Target, a response regulatory domain-containing protein from Pedobacter: MAIGLFLYSFLMERIVIQETDPAVLEVLDISLTEAGFEVHATDHCAPDFLDIIAAKQPHLVVLDFKLSGKEAIEVCNQIKQRFPHLPIIAVSCNYNINQDYERHGFDDYIRKPFDLDLLVKILRKHIPKV
Starting binder, a nanobody: EVQLVESGGGLVQAGGSLGLSCSASGLDLRFQHVGWYRQAPGKQREFVARITTGGITKYADTVKGRFTISRDNAKNTVYLQMNSLKPEDTAVYYCSSGVGAGEVYWGQGTLVTVSS

In silico complex, binder last:
């Protein structure tokens, strides 16, 4: 048994990020990688997003919550049905996201524009600790 | 090998209280997110409450303010305290554990019946 490999895999902070704005996605990917996360960045959810999650084994997912959030809400429901213990964080310009995220099954939210230090703090709140 | 065992279910009058336990063997719940789900006859299983490894809790709107999830790592056990029970809380309650997109474990369930 490779105990060292098991502990190493257990300590990695793996995340999947979906963001439709390519400039924002790049900043998130670079900045969170520099903060120590293993990042998989994508600009689309369909059709393979659940397969990506299964393959990457993230500790949490960040979803772009645009406008009314209809697409993000549907994706969140699909993820929770397959992966009931996977935290999902909404990222949004929506003024009302603080009131809406919990009702729609998200575990937390982040408003755009965001402070990178605050972003990291929120994400780490939802990742397993030893 | 891995087992989650729920206990504490039973018959209780509306307005009453009941405490459920989820004990694990073959699995260390310190490193697991743990949730409670319930399934009423003829309905789909629904989320009730969860607690993360870091102690962050979340509740379904239908139980918020009445149910409390907690964790005792020394006993490798997670609890669901259910207060102000209503007939619509009648269901089989399941404990589930996992981390991220990894392996998901389920208990066999415990029946809660709330009579009017």
């Amino acid at each position: 048994m490779a105990i060292g490999l098991f502990l190493y895999s257990f300590l990695m902070e793996r995340i999947v990020i979906q963001e439709t704005d390519p400039a924002v996605l790049e900043v998130l990917d670079i900045s969170l990688t520099e903060a120590g996360f293993e990042v998989h960045a994508t600009d689309h959810c369909a059709p393979d997003f659940l397969d990506i999650i299964a393959a990457k084994q993230p500790h949490l997912v960040v979803l772009d919550f645009k406008l009314s959030g209809k697409e993000a809400i549907e994706v969140c429901n699909q993820i929770k049905q397959r992966f009931p213990h996977l935290p999902i964080i909404a990222v949004s310009c929506n003024y009302n996201i603080n009131q809406d995220y919990e009702r729609h099954g998200f575990d937390d939210y982040i408003r755009k524009p965001f402070d990178l230090d605050l972003l990291v703090k929120i994400l780490r709140k939802h990742i397993p600790k030893v | 090998e891995v087992q989650l065992v729920e206990s504490g279910g039973g018959l209780v009058q509306a307005g009453g209280s009941l405490g459920l336990s989820c004990s694990a063997s073959g699995l260390d719940l310190r490193f697991q997110h743990v949730g409670w789900y319930r399934q009423a006859p003829g309905k789909q299983r629904e989320f009730v409450a969860r607690i993360t490894t870091g102690g962050i809790t979340k509740y379904a709107d239908t139980v918020k303010g009445r149910f409390t999830i907690s964790r005792d790592n020394a006993k490798n056990t997670v609890y669901l305290q259910m207060n102000s029970l209503k007939p619509e809380d009648t269901a089989v309650y399941y404990c589930s554990s996992g981390v991220g997109a990894g392996e998901v474990y389920w208990g066999q369930g415990t029946l809660v019946t709330v009579s009017s």

Residues are counted straight along each chain as shown, not by an antibody numbering scheme. Every structure and every outcome described here is computed; none is measured at the bench.

The modelled site on the target combines several surfaces. One is the loop from F83 to P87, with I53 and Q57 nearby. Another runs from the helix residues Y101, E102 and R103 into the loop G105, F106 and D107. The third is the end of the chain, from R124 through P128 and a little beyond. Charge is mixed: K80, R103, R124 and K125 are positive, while E102 and D107 are negative.

The starting nanobody meets this site with all three of its variable loops. In CDR1, H33 lies against H85 and P128. In CDR2, R50 forms a salt bridge with D107, I56 rests on K125 and H126, and the K58 side chain hydrogen-bonds to the backbone of F106. In CDR3, S96 and S97 hydrogen-bond to H85, A101 sits against I53, Q57 and F83, and V104 touches P84. From the framework, K64 pairs with E102.

What happens if a greasy CDR3 residue that touches P128 becomes polar, as in V99Q? Predicted binding is essentially unchanged, so the best design so far keeps V99. Q99 still lies against P128, which may be why so little shifts: either side chain can cover that proline.

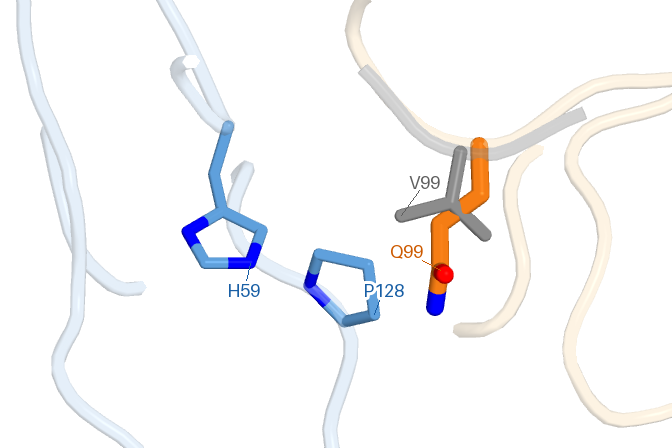
V99Q beside target residues H59 and P128, with the old side chain in gray, the new one in orange and the target in blue. Each close-up shows one of several predicted models, with close polar atoms joined by dashes; the description keeps to bonds found in a majority of the models.

What can a side chain add at CDR2 position 54, where glycine makes no lasting contact with the target? The mutation is G54N. This mutant is predicted to bind better and becomes the best design so far. The N54 side chain hydrogen-bonds to the backbone of K125 and I127 and also touches K129. A polar side chain probably suits this stretch because it offers exposed backbone to bond with.

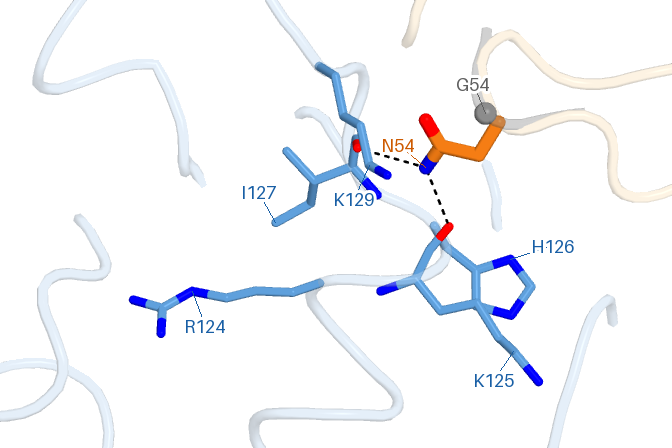
G54N near target residues R124, K125, H126, I127 and K129.

Does H33, which rests against H85 of the target, do better as a smaller polar residue? The mutation is H33N. Predicted binding is stronger again, and N33 is carried forward. It keeps the contact with H85 and adds a side-chain hydrogen bond to that residue's backbone, a likely source of the gain.

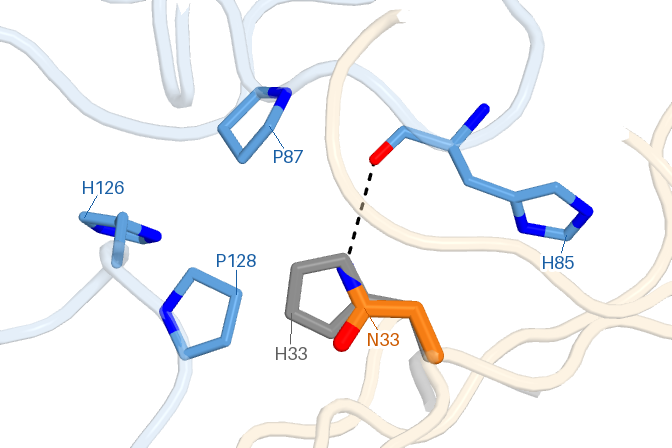
H33N near target residues H85, P87, H126 and P128.

Is there room for a branched side chain at G98, a CDR3 glycine that only grazes H85? The mutation is G98V. The mutant is predicted to bind far worse, and G98 stays. The model no longer settles on a trustworthy placement, so V98 has no contacts worth reading. The added bulk may not fit here, or may disturb the loop.

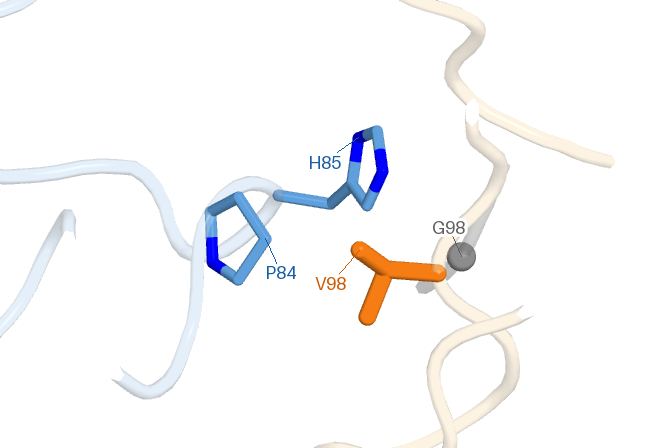
G98V laid onto the earlier design's pose, near target residues P84 and H85.

What about a much smaller addition further along CDR3, G102S, where the glycine has only a slight contact with Q57? Predicted binding is weaker, and the best design so far is kept. S102 touches Q57 just as lightly as glycine does, so the contacts do not explain the loss.

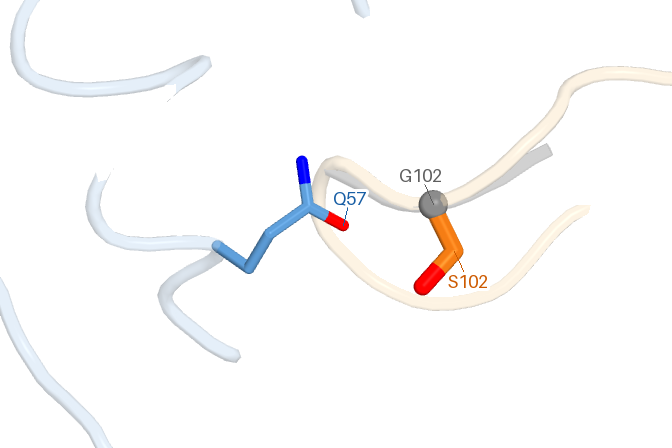
G102S beside target residue Q57.

Can CDR2 gain from a negative charge and an aromatic ring together? The double mutant carries N54D and I56F. N54 hydrogen-bonds to the backbone of K125 and I127 and touches K129; I56 rests on K125. Together the mutations make predicted binding far weaker, and both are dropped. D54 gains a salt bridge with K129 but loses both backbone hydrogen bonds, while F56 still touches K125. Elsewhere, N33 loses its contact and side-chain bond with H85. One charge pair apparently does not make up for these losses, though the pair cannot show which mutation does the harm.

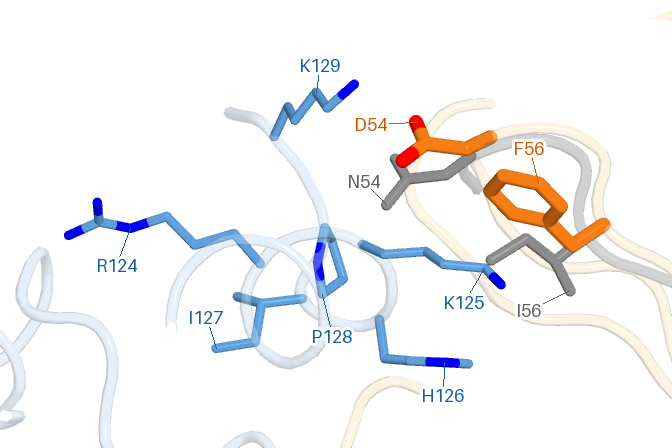
N54D and I56F near target residues R124, K125, H126, I127, P128 and K129.

How does the site respond to I56R combined with V104P? I56 sits on K125, and V104 sits on P84. This mutant is predicted to bind worse, so neither mutation is kept. R56 still touches K125, but now two positive charges lie close together, a plausible cost. P104 keeps the contact with P84, and N54 loses its bond to the backbone of I127. The two effects remain entangled.

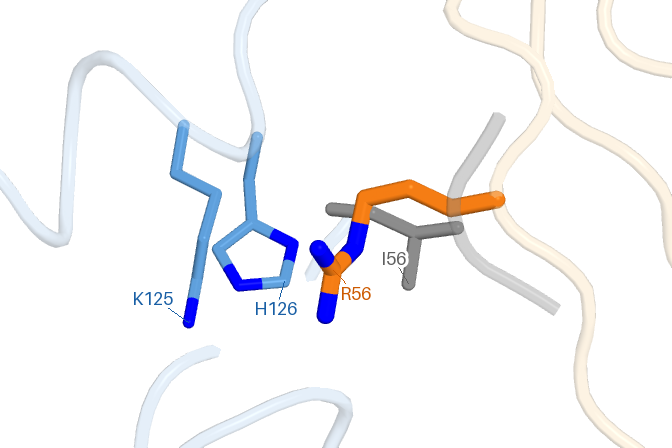
I56R near target residues K125 and H126.

Does V104 need its full size to cover P84? V104A trims it. Predicted binding holds level, and V104 remains in the best design so far. A104 still reaches P84, which suggests that a small nonpolar side chain is enough here.

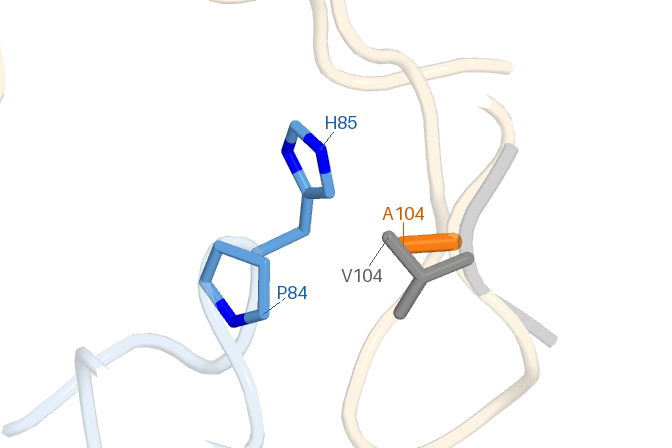
V104A near target residues P84 and H85.

Could a large greasy residue fill space at G100, a CDR3 glycine lightly touching P58, H59, H85 and L86? The mutation is G100L. The mutant is predicted to bind far worse, and glycine stays. Again no dependable placement emerges, so no new contacts can be described. Bulk is the likely problem, since nonpolar neighbors alone do not rescue it.

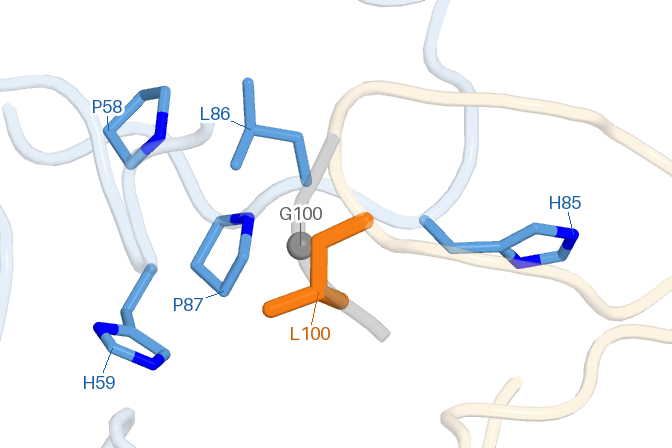
G100L near target residues P58, H59, H85, L86 and P87.

Would an aromatic ring at that position fare differently if CDR1 changes too? This mutant combines N33R with G100F. N33 touches H85 and bonds to its backbone; G100 has the light contacts just described. Predicted binding is weaker, and both mutations are dropped. R33 forms a salt bridge with D107 but sits near the like-charged K80 and loses the backbone bond to H85. F100 lies against H59, P87, I127 and P128, yet N54 loses its bond to I127 and V99 its contact with P128. The new contacts seem to come at the expense of old ones.

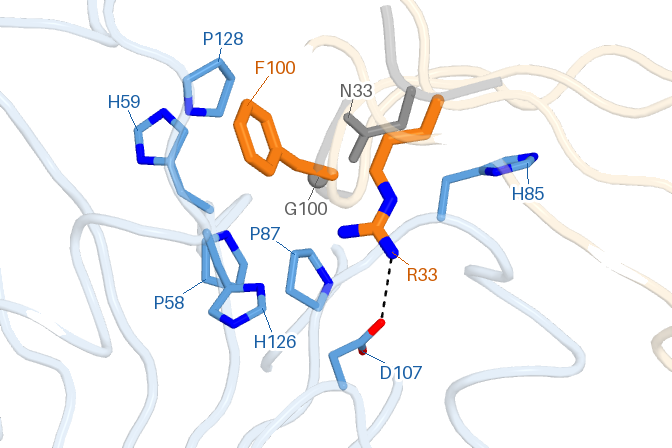
G100F and N33R near target residues P58, H59, H85, P87, D107, H126 and P128.

What if K58 gives up its charge and length while its neighbor T52 is trimmed? The mutations are T52S and K58N. The K58 side chain bonds to the backbone of G105 and F106; T52 has no lasting target contact. The double mutant is predicted to bind better and becomes the best design so far. N58 touches E102 instead, and R50 now bonds to the backbone of G105, although it also sits near K80. S52 touches nothing on the target. A shorter residue at 58 may leave R50 freer to reach G105, but the pair does not prove which mutation helps.

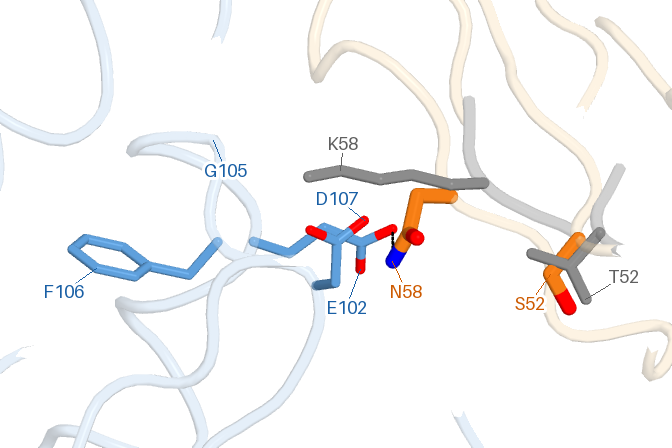
K58N and T52S near target residues E102, G105, F106 and D107.

Can lysine return at 58 if T57, which grazes E102, becomes greasy? The mutations are T57I and N58K, with N58 currently resting on E102. Predicted binding is no different overall, so the best design so far stands. K58 regains a bond to the backbone of F106, but R50 loses its bond to G105 and the backbone of Y59 loses one to E102. Gains and losses may simply cancel.

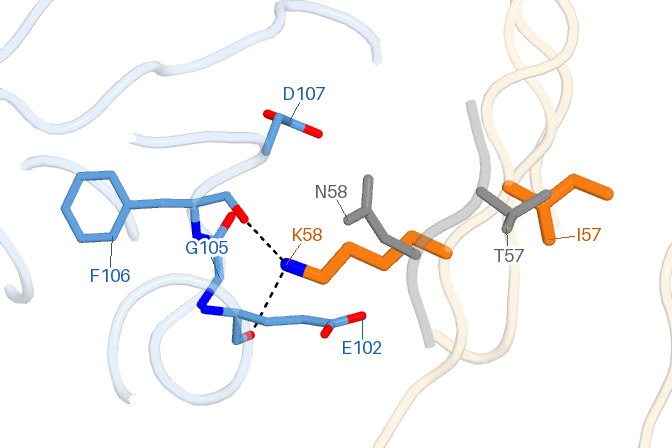
N58K and T57I near target residues E102, G105, F106 and D107.

And if lysine returns at 58 alongside a charge reversal in CDR3? This mutant has N58K and E103K; N58 rests on E102, and E103 has no lasting target contact. It is predicted to bind worse and is set aside. K58 now lies against D107, K103 touches nothing, and the same R50 and Y59 bonds disappear. Those losses are a likely part of the cost, but the share due to each mutation is unknown.

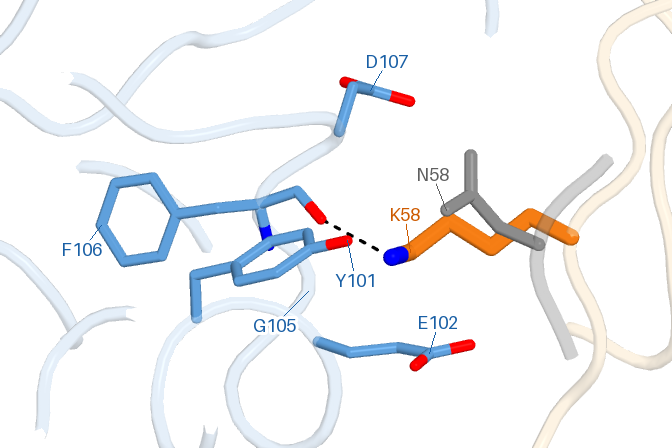
N58K near target residues Y101, E102, G105, F106 and D107.

Might a long charged side chain escape the trouble seen at G100, which still only brushes P58, H59, F83, H85 and L86? The mutation is G100R. Predicted binding is far weaker, and glycine is kept. As with leucine, the model finds no reliable placement. A size limit would fit every replacement tried here.

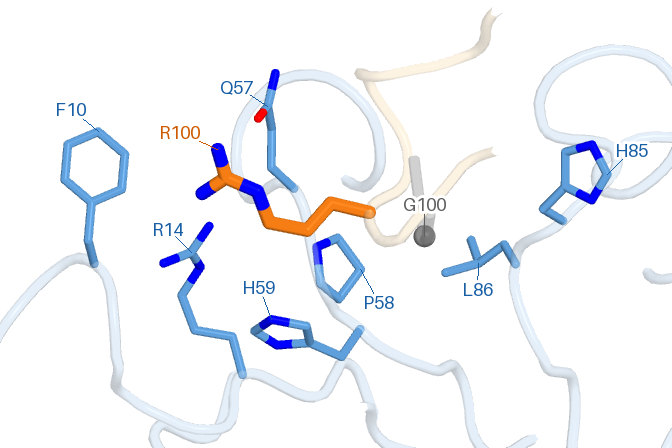
G100R near target residues F10, R14, Q57, P58, H59, H85 and L86.

Does glutamine at 99 behave differently now, when paired with the loss of a CDR1 charge? The mutations are R30G and V99Q. R30 has no lasting target contact, and V99 now only skims H85 and P128. The pair is predicted to bind better and becomes the best design so far. Q99 rests more firmly on P128, while G30 touches nothing. The firmer contact may help, but V99Q alone changes little in the starting design, so the credit stays shared.

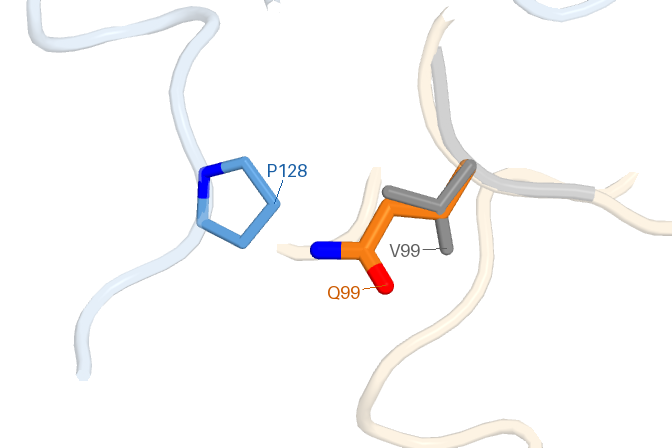
V99Q beside target residue P128.

Last, can arginine at 58 exploit the negative charge of E102, which N58 merely touches? The mutation is N58R. This mutant is predicted to bind worse, so N58 stays. R58 gains a salt bridge with E102, a hydrogen bond to Y101 and another to the backbone of D107. On paper that is a richer set of contacts, and it does not explain the weaker prediction.

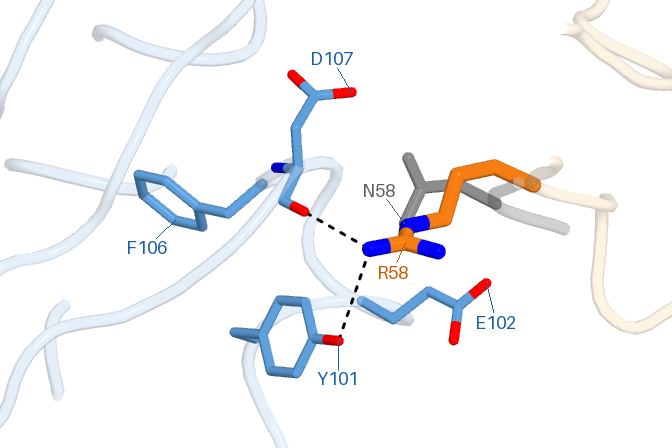
N58R near target residues Y101, E102, F106 and D107.

The overall best is therefore the mutant that brings in R30G and V99Q, on top of G54N, H33N, T52S and K58N. It is predicted to bind far better than the starting nanobody, with a confidently modelled interface.

Final binder: EVQLVESGGGLVQAGGSLGLSCSASGLDLGFQNVGWYRQAPGKQREFVARISTNGITNYADTVKGRFTISRDNAKNTVYLQMNSLKPEDTAVYYCSSGQGAGEVYWGQGTLVTVSS

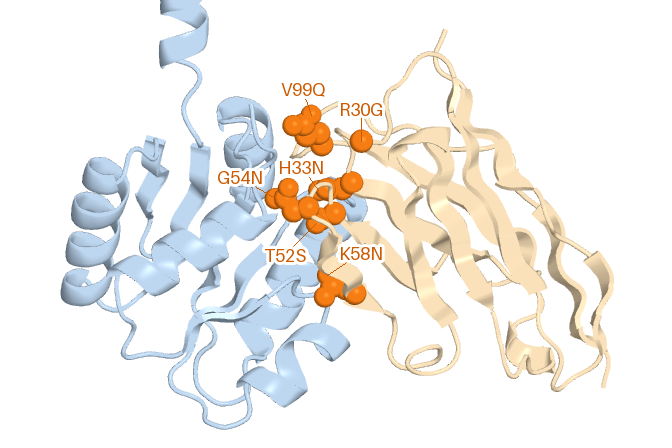
The whole final complex, with the target in pale blue, the binder in pale orange and the side chains that differ from the start as orange spheres.

What does this target want from a binder? The predictions favor compact polar side chains where its backbone is exposed: N33 against H85, and N54 against K125 and I127. They also favor keeping R50, which pairs with D107 and bonds to the backbone of G105, and K64, which pairs with E102, though neither is varied here. At 58, asparagine looks best; arginine is predicted to be worse, and lysine gives no gain in either pair tested.

Small or nonpolar contacts complete the surface. I56 covers K125 and H126, and its phenylalanine and arginine replacements appear only in weaker pairs. At 104, valine or alanine serves about equally against P84. At 99, glutamine suits P128 at least as well as valine. A101, never varied, sits against Q57 and F83.

The clearest warning concerns the CDR3 glycines. Side chains at 98 and 100 go with weaker predicted binding every time, usually by a wide margin, and even serine at 102 costs something. Be wary, too, of trading backbone hydrogen bonds for a new salt bridge, or of placing more positive charge beside K80 or K125: the mutants that do so are predicted to bind worse, although each carries a second mutation that may share the blame.